# Side-chain substitutions in a minibinder against a PIN domain-containing protein

The target is a PIN domain-containing protein from Cyanophyceae.

Target sequence: MNGMKLDYLIDTNIFISLFNDQLSEPIPDSQLGYSIITKIELLSFTSLSEEEEKLIRTSLKSLSEISLNSNIADIAEKTIQLRQKYNLKIPDAIIVSSAWETQSILITNDQQLKKINEIEIISLGTKTP

Starting binder sequence: SLEALLERVRDPRFSYFGRLQMLPIVYQRYKRLGSARGRRLIMEAVDQAERDEAEEQARRRRR

Predicted complex (target, then binder):
């Protein structure tokens, strides 16, 4: 992979916590990316206002989007392996595979993903309910 | 204070990412207060941050 190295891949639940003012730790100011799957998940919420949609799109615009079209075969193979090993749903498996392919650290608060040994995973603190 | 946060998210001296990370926080606080004016100011700050970034990128391409 030529060009800029990605430090972190941000999972969907981190963005949801950010947009709802629920993170107690900041997202690191580093080389950050997200999967196209995360963009789809965030923008598919049925109750988004036009303002909220704009805010999401603007926030993602400053980050690197990991598409499926440039490394599709490698990401697909990793996705198959992760689904077989950990019984992940396809969206989660693609996000984890993307972190694995890019050698980035996955930032997620999904506890089910912490058992995955192929990548490094960190979580961010959240505000108490 | 909310007003101090608003000034910070509009201040081009702070990084583009830093401002963008704060915008959802300030937006949500104005939404909870029921302030349509506050929400409009945040959306203007989003547009201004995008313009600032576009101008910086154009400057880099000319070099």
């Amino acid at each position: 992979m030529n060009g800029m190295k990605l430090d972190y891949l941000i999972d969907t639940n981190i963005f949801i916590s950010l947009f709802n003012d629920q993170l107690s730790e900041p997202i690191p100011d580093s080389q950050l990316g997200y999967s196209i799957i995360t963009k789809i998940e965030l923008l598919s919420f049925t109750s988004l206002s036009e303002e909220e949609e704009k805010l999401i799109r603007t926030s993602l615009k400053s980050l690197s989007e990991i598409s499926l079209n440039s490394n599709i075969a490698d990401i697909a193979e990793k996705t198959i392996q992760l689904r077989q090993k950990y019984n992940l749903k396809i969206p989660d498996a693609i996000i984890v595979s993307s972190a694995w392919e890019t050698q980035s650290i996955l930032i997620t608060n999904d506890q089910q993903l912490k058992k995955i040994n192929e990548i490094e995973i960190i979580s961010l603190g959240t505000k108490t309910p | 204070s909310l007003e101090a946060l608003l000034e910070r998210v509009r201040d081009p001296r702070f990084s583009y990412f830093g401002r963008l990370q704060m915008l959802p926080i300030v937006y949500q606080r104005y939404k909870r207060l029921g302030s349509a004016r506050g929400r409009r100011l945040i959306m203007e700050a989003v547009d201004q941050a995008e313009r600032d970034e576009a101008e910086e990128q154009a400057r880099r391409r000319r070099r």

Every structure and effect described here comes from computational prediction rather than measurement.

## 1. V46→L

In simulations of the complex, the V46→L variant binds less favorably than the starting design, which remains the current lead. V46, on the binder's third helix, rests against target K54 and T58. Leucine is also hydrophobic but reaches farther, and the variant has no reliable pose, which suggests that space here is limited.

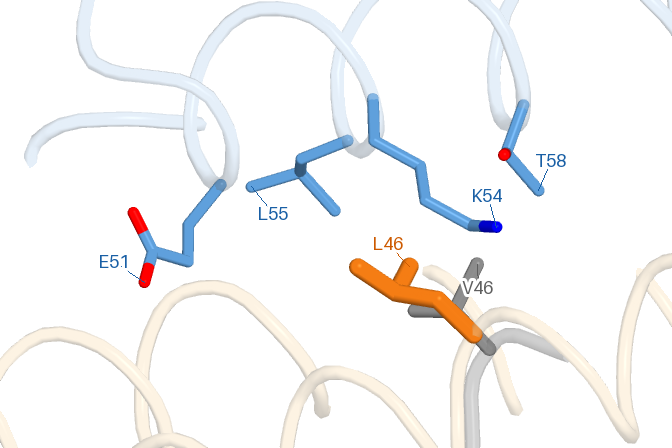
V46→L, with the old side chain in gray, the new one in orange, and target E51, K54, L55 and T58 in blue. The close-ups each come from a single predicted structure, whose polar contacts are dashed; the text goes by what most predictions agree on, which may be fewer bonds.

## 2. F17→P, Q28→R and R37→E

With F17→P, Q28→R and R37→E on the binder, predicted binding goes down against the current lead. On binder helix 2, F17 contacts target I27, D29 and L32, while Q28 grazes target F19 and N20. Binder R37, on helix 3, has no steady partner. Proline removes the aromatic ring and may distort the helix, but the pose is uncertain and the three effects cannot be separated.

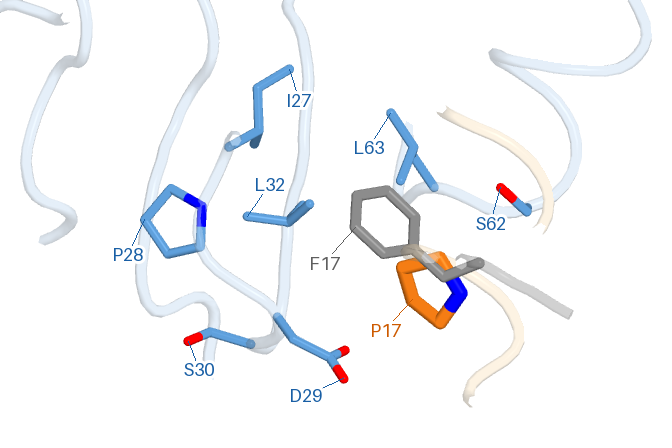
F17→P near target I27, D29 and L32.

## 3. Y27→F

If Y27→F were made, binding would be expected to suffer greatly. Y27, on binder helix 2, lies against target E51, E52 and L55 and hydrogen bonds to E51. The variant cannot be placed confidently. Since phenylalanine lacks only the hydroxyl, that polar tip probably helps the ring sit among acidic side chains.

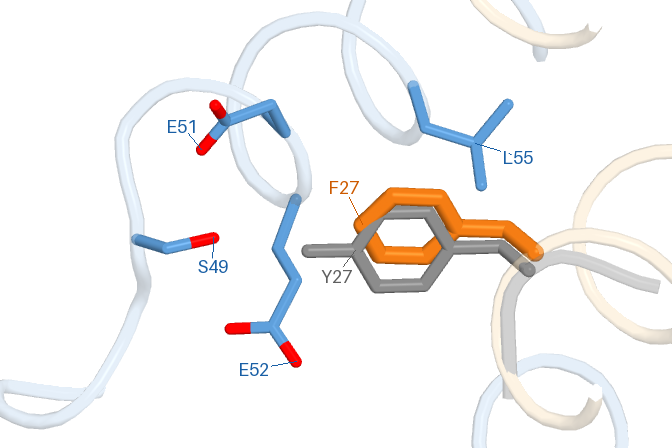
Y27→F beside target S49, E51, E52 and L55.

## 4. Q28→R

The Q28→R variant's predicted affinity is roughly maintained. Where glutamine only brushes target F19 and N20, arginine forms a salt bridge with target E52. Binder R29 also loses its close approach to the like charge of target K127. Both changes look helpful, so the contacts do not explain the flat result. The current lead keeps glutamine.

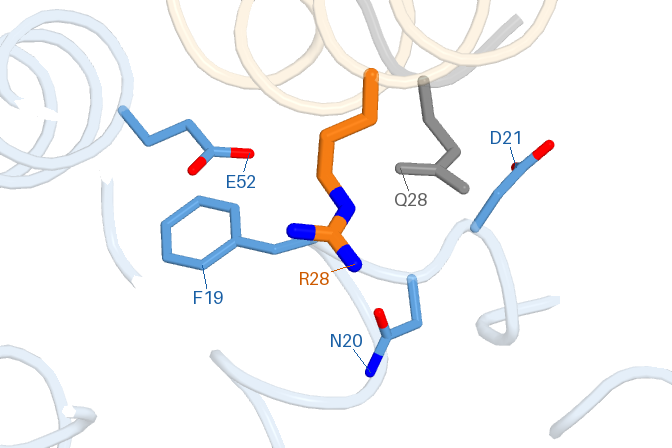
Q28→R with target F19, N20, D21 and E52.

## 5. L20→I, R32→V and E50→D

The computed outcome of L20→I, R32→V and E50→D is a less stable complex. On binder helix 2, L20 lightly touches target T58, S59 and S62, and R32 pairs with target D21. On helix 3, E50 forms a salt bridge with target K54 and a hydrogen bond with target T58.

Valine removes a charge, aspartate shortens the acid's reach, and β-branched isoleucine and valine suit helices less well. With no dependable pose, any of these could be responsible.

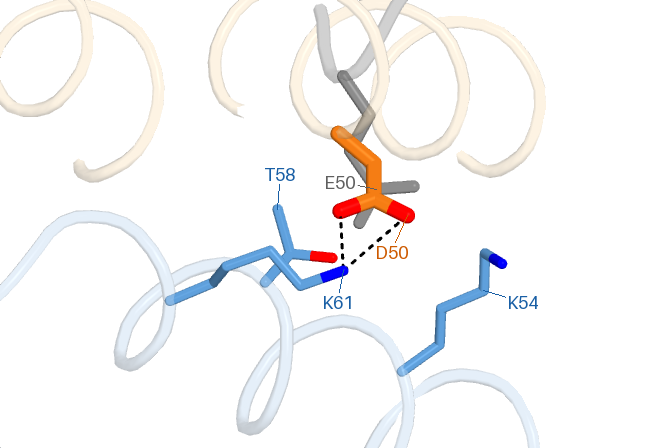
E50→D near target K54, T58 and K61.

## 6. L23→F, R29→E and R32→V

In simulations, the variant carrying L23→F, R29→E and R32→V binds far less favorably than the current lead. All three sit on binder helix 2, where L23 skims target L55 and both arginines form salt bridges with target D21. No clear pose emerges. Losing both bridges and placing an acid near D21 is a plausible cause, although the bulkier phenylalanine may contribute.

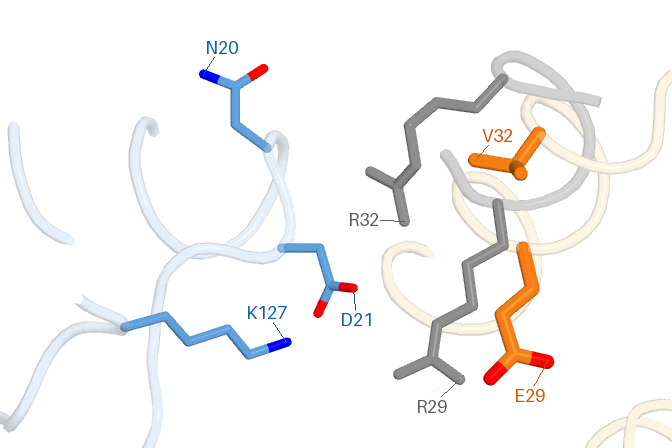
R29→E and R32→V with target N20, D21 and K127.

## 7. F17→D, Q21→S and E50→L

With F17→D, Q21→S and E50→L on the binder, predicted binding falls sharply. Aspartate puts a charge where the ring meets hydrophobic target I27 and L32. Serine may be too short to keep the hydrogen bond from Q21, on binder helix 2, to the backbone of target I27. Leucine cannot form a salt bridge with target K54. Each explanation is tentative, because the variant's placement is unresolved.

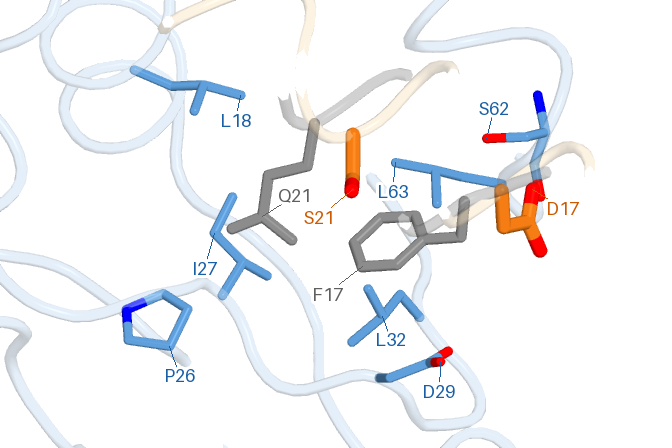
F17→D and Q21→S laid onto the earlier design's pose, near target L18, I27, D29 and L32.

## 8. I25→L

If I25→L were made, binding would be severely compromised, according to the prediction. I25, on binder helix 2, leans on target D21. Leucine has the same size and differs only in its branching, yet the variant lacks a trustworthy pose. Shape may matter here, but the contact with D21 does not explain so large a loss.

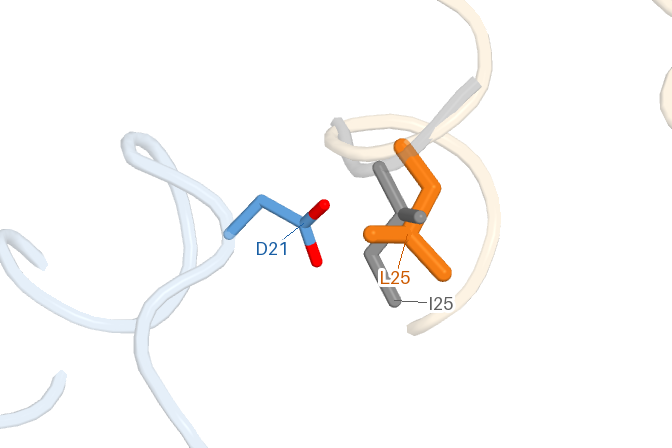
I25→L beside target D21.

## 9. L20→H, Q21→V and P24→M

With L20→H, Q21→V and P24→M, predicted affinity increases greatly, and this variant becomes the current lead. Along binder helix 2, H20 sits against target T58 and S59. Binder V21 gives up glutamine's hydrogen bond to target I27 and meets target L18 instead. Binder M24 keeps proline's contact with target F19 and extends to L55 and I56.

Elsewhere, binder F17 gains target F15 and L18, and binder Y16 gains target K61, while binder E50 loses its hydrogen bond to target T58. Broader hydrophobic packing probably drives the gain, perhaps helped by removing a proline from the helix, but no single substitution can take the credit.

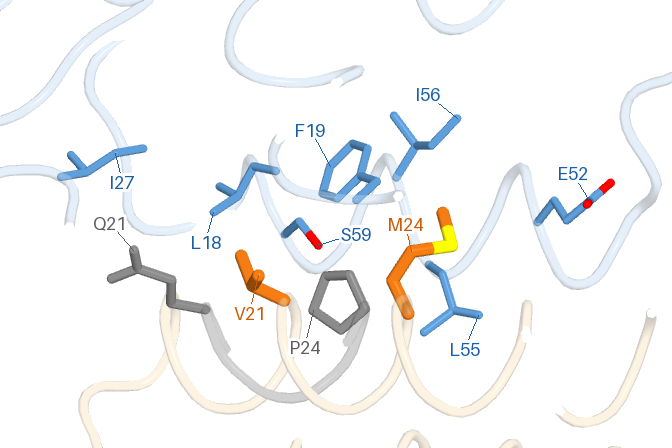
P24→M and Q21→V among target L18, F19, I27, L55 and I56.

## 10. F17→Y, L23→R and E50→L

The modelled outcome of F17→Y, L23→R and E50→L is a strongly destabilized complex. In the current lead, binder F17 nestles among target F15, L18, I27, L32, S59 and L63, a mostly nonpolar setting where a hydroxyl may be costly to bury. Arginine brings a charge near target L55, and leucine removes binder E50's salt bridges to target K54 and K61. The pose is uncertain, and any of the three could contribute.

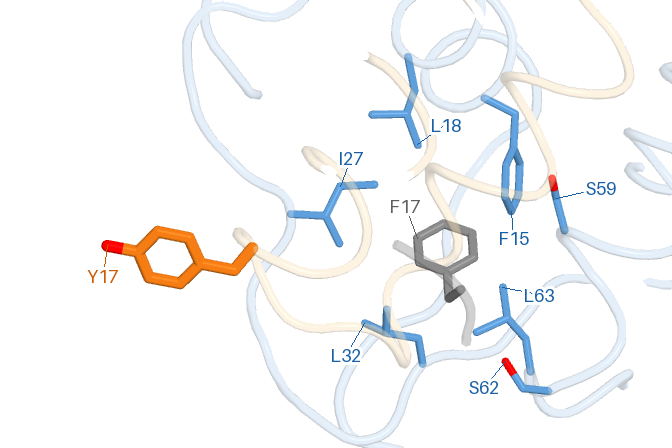
F17→Y laid onto the earlier design's pose, among target F15, L18, I27, L32 and L63.

## 11. Y27→R, Q28→R and R29→K

In simulations, the variant with Y27→R, Q28→R and R29→K binds far less favorably than the current lead. In that lead, binder Y27 covers target E51, E52 and L55, though without its earlier hydrogen bond. Binder Q28 hydrogen bonds to target E52, and binder R29 pairs with target D21.

Positive side chains might seem suited to these acids, but no convincing pose results. Loss of the ring is a reasonable suspect, since lysine preserves its position's charge and Q28→R alone is tolerated in the starting design. This variant does not isolate it, however.

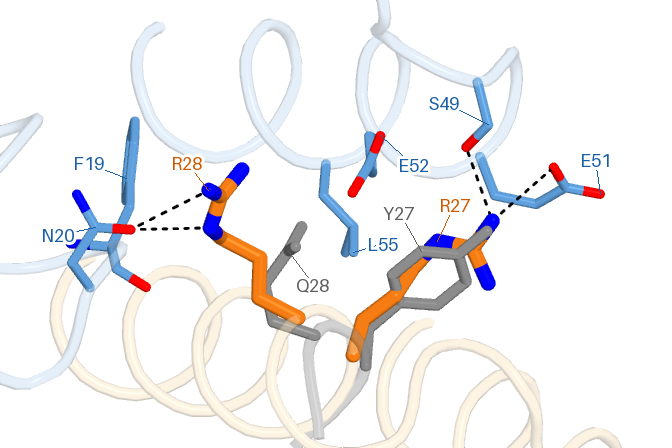
Y27→R and Q28→R near target F19, E51, E52 and L55.

## 12. H20→L

With H20→L on the binder, predicted binding goes up, and this variant becomes the current lead. Leucine touches target T58 and S59 just as histidine does, while binder Y16 loses its contact with target K61. The contacts do not explain the gain, though leucine may be easier to bury and better for the helix.

Position 20 is now back to its starting residue, so the advantage over the starting design belongs to Q21→V and P24→M as a pair.

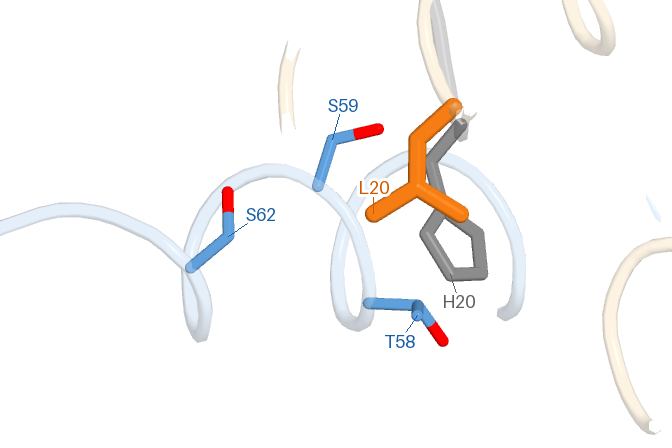
H20→L beside target T58, S59 and S62.

## 13. Q28→A

If Q28→A were made, binding would be expected to weaken. Alanine cannot keep glutamine's hydrogen bond to target E52 and finds no steady contact of its own. Binder V46 also loses touch with target L55. In this lead, a hydrogen bond donor long enough to reach E52 appears useful.

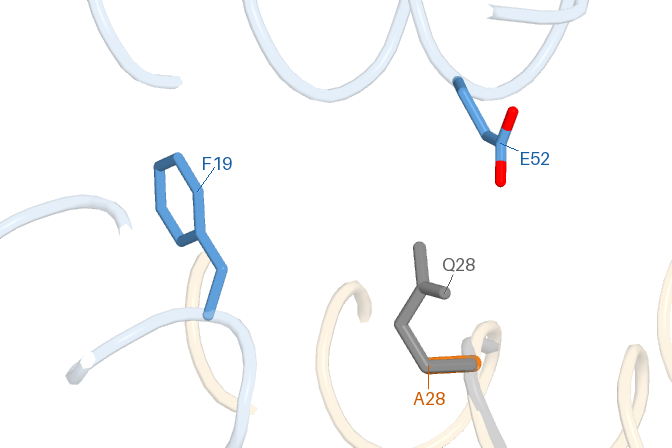
Q28→A with target F19 and E52.

## 14. M43→N

The M43→N variant's predicted affinity decreases steeply. M43, on binder helix 3, lies across target E51, K54 and L55. Even charged residues have carbon-rich stems that a flexible, nonpolar side chain can cover. Asparagine is probably too short and polar for that role, and the variant has no well-defined pose.

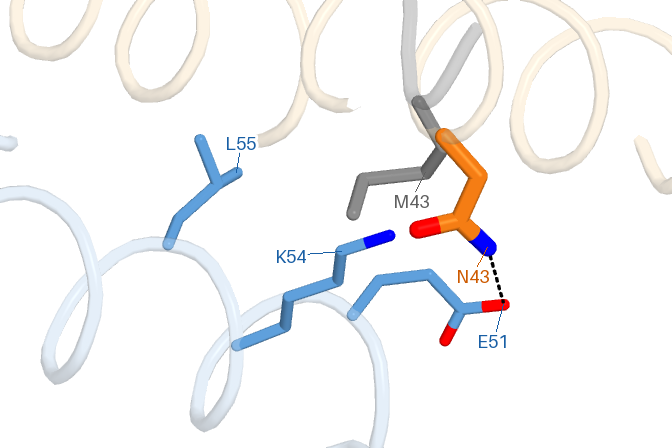
M43→N near target E51, K54 and L55.

## 15. E56→A

The computed outcome of E56→A is a complex of about the same stability. Position 56 lies far along binder helix 3, and neither side chain makes steady contact with the target, which probably explains the tolerance. The substitution is not carried forward.

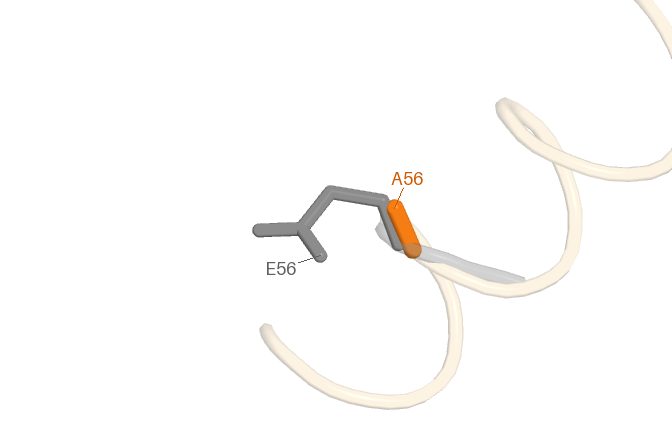
E56→A, with no target residue close enough to be drawn.

## 16. V46→T

In simulations, the V46→T variant binds about as favorably as the current lead, which keeps valine. Threonine preserves the contact with target L55. Binder M24 gains a contact with target E52, while binder R39 loses its salt bridge to target E51. Threonine resembles valine in shape, so, given leucine's result in the starting design, compactness may matter more here than strict hydrophobicity.

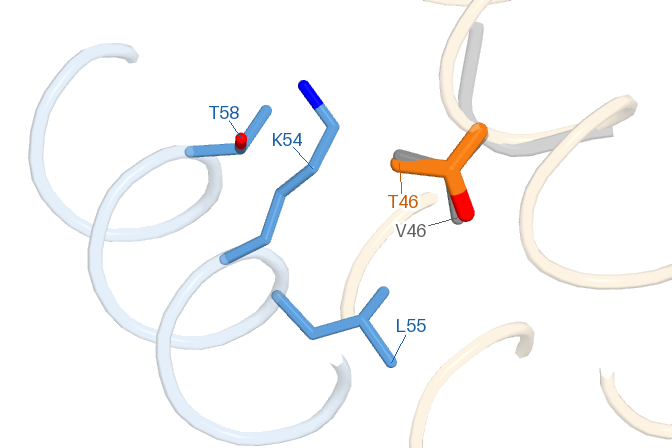
V46→T beside target K54, L55 and T58.

## 17. Q28→E

With Q28→E on the binder, predicted binding drops far below that of the current lead. Glutamate still touches target E52, but a hydrogen bond gives way to neighboring negative charges. Binder F17 also loses target L32, and binder R39 loses its bridge to target E51. Repulsion would explain why glutamate costs more than alanine, while arginine is tolerated in the starting design.

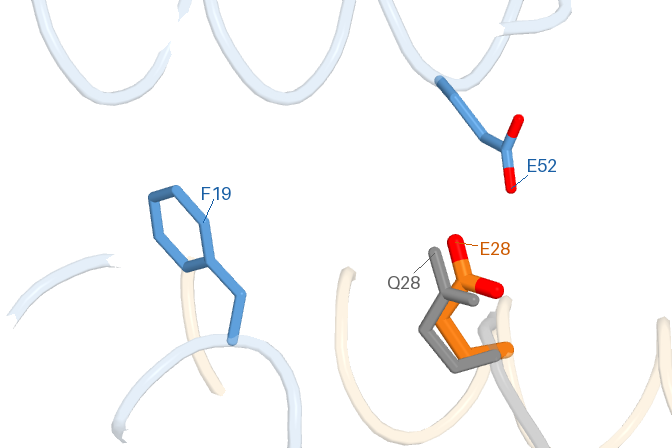
Q28→E with target F19 and E52.

## What this target wants from a binder

The best design overall is variant 12, which carries Q21→V and P24→M and is predicted to bind far better than the starting design, with a confidently modelled interface.

Final binder sequence: SLEALLERVRDPRFSYFGRLVMLMIVYQRYKRLGSARGRRLIMEAVDQAERDEAEEQARRRRR

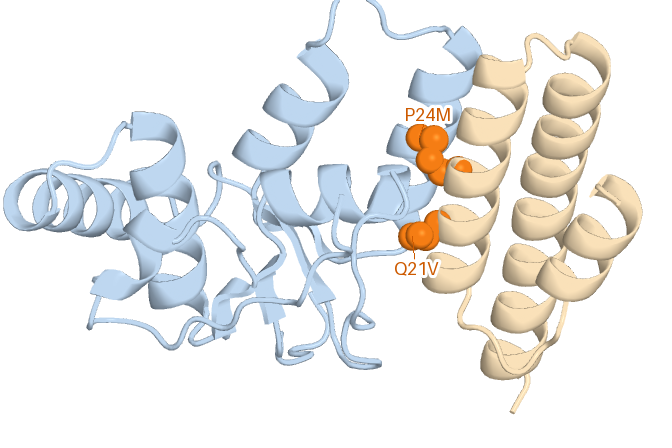
The whole final complex, with the target in pale blue, the binder in pale orange, and the side chains that differ from the start as orange spheres.

The predictions favor a hydrophobic face on binder helix 2. Its F17 sits among target F15, L18, L32 and L63, its L20 against target T58 and S59, its V21 against target L18, and its M24 across target F19, L55 and I56. Binder helix 3 supports this face with a long nonpolar M43 and a compact valine or threonine at position 46.

Around that core, they favor partners for the target's charged residues. Binder Y27 offers its ring and hydrogen bonds to target S49 and E51, binder Q28 donates to target E52, and binder I25 rests on target D21. Salt bridges join binder K31 to target E52, binder R39 to target E51, and binder D47 and E50 to target K54, although none is tested alone.

The predictions disfavor an acid or alanine at binder position 28, removal of the Y27 hydroxyl, a short polar residue at 43, and leucine at 25 or 46. Less directly, combined substitutions argue against replacing F17 or E50, or stripping the positive charges near target D21.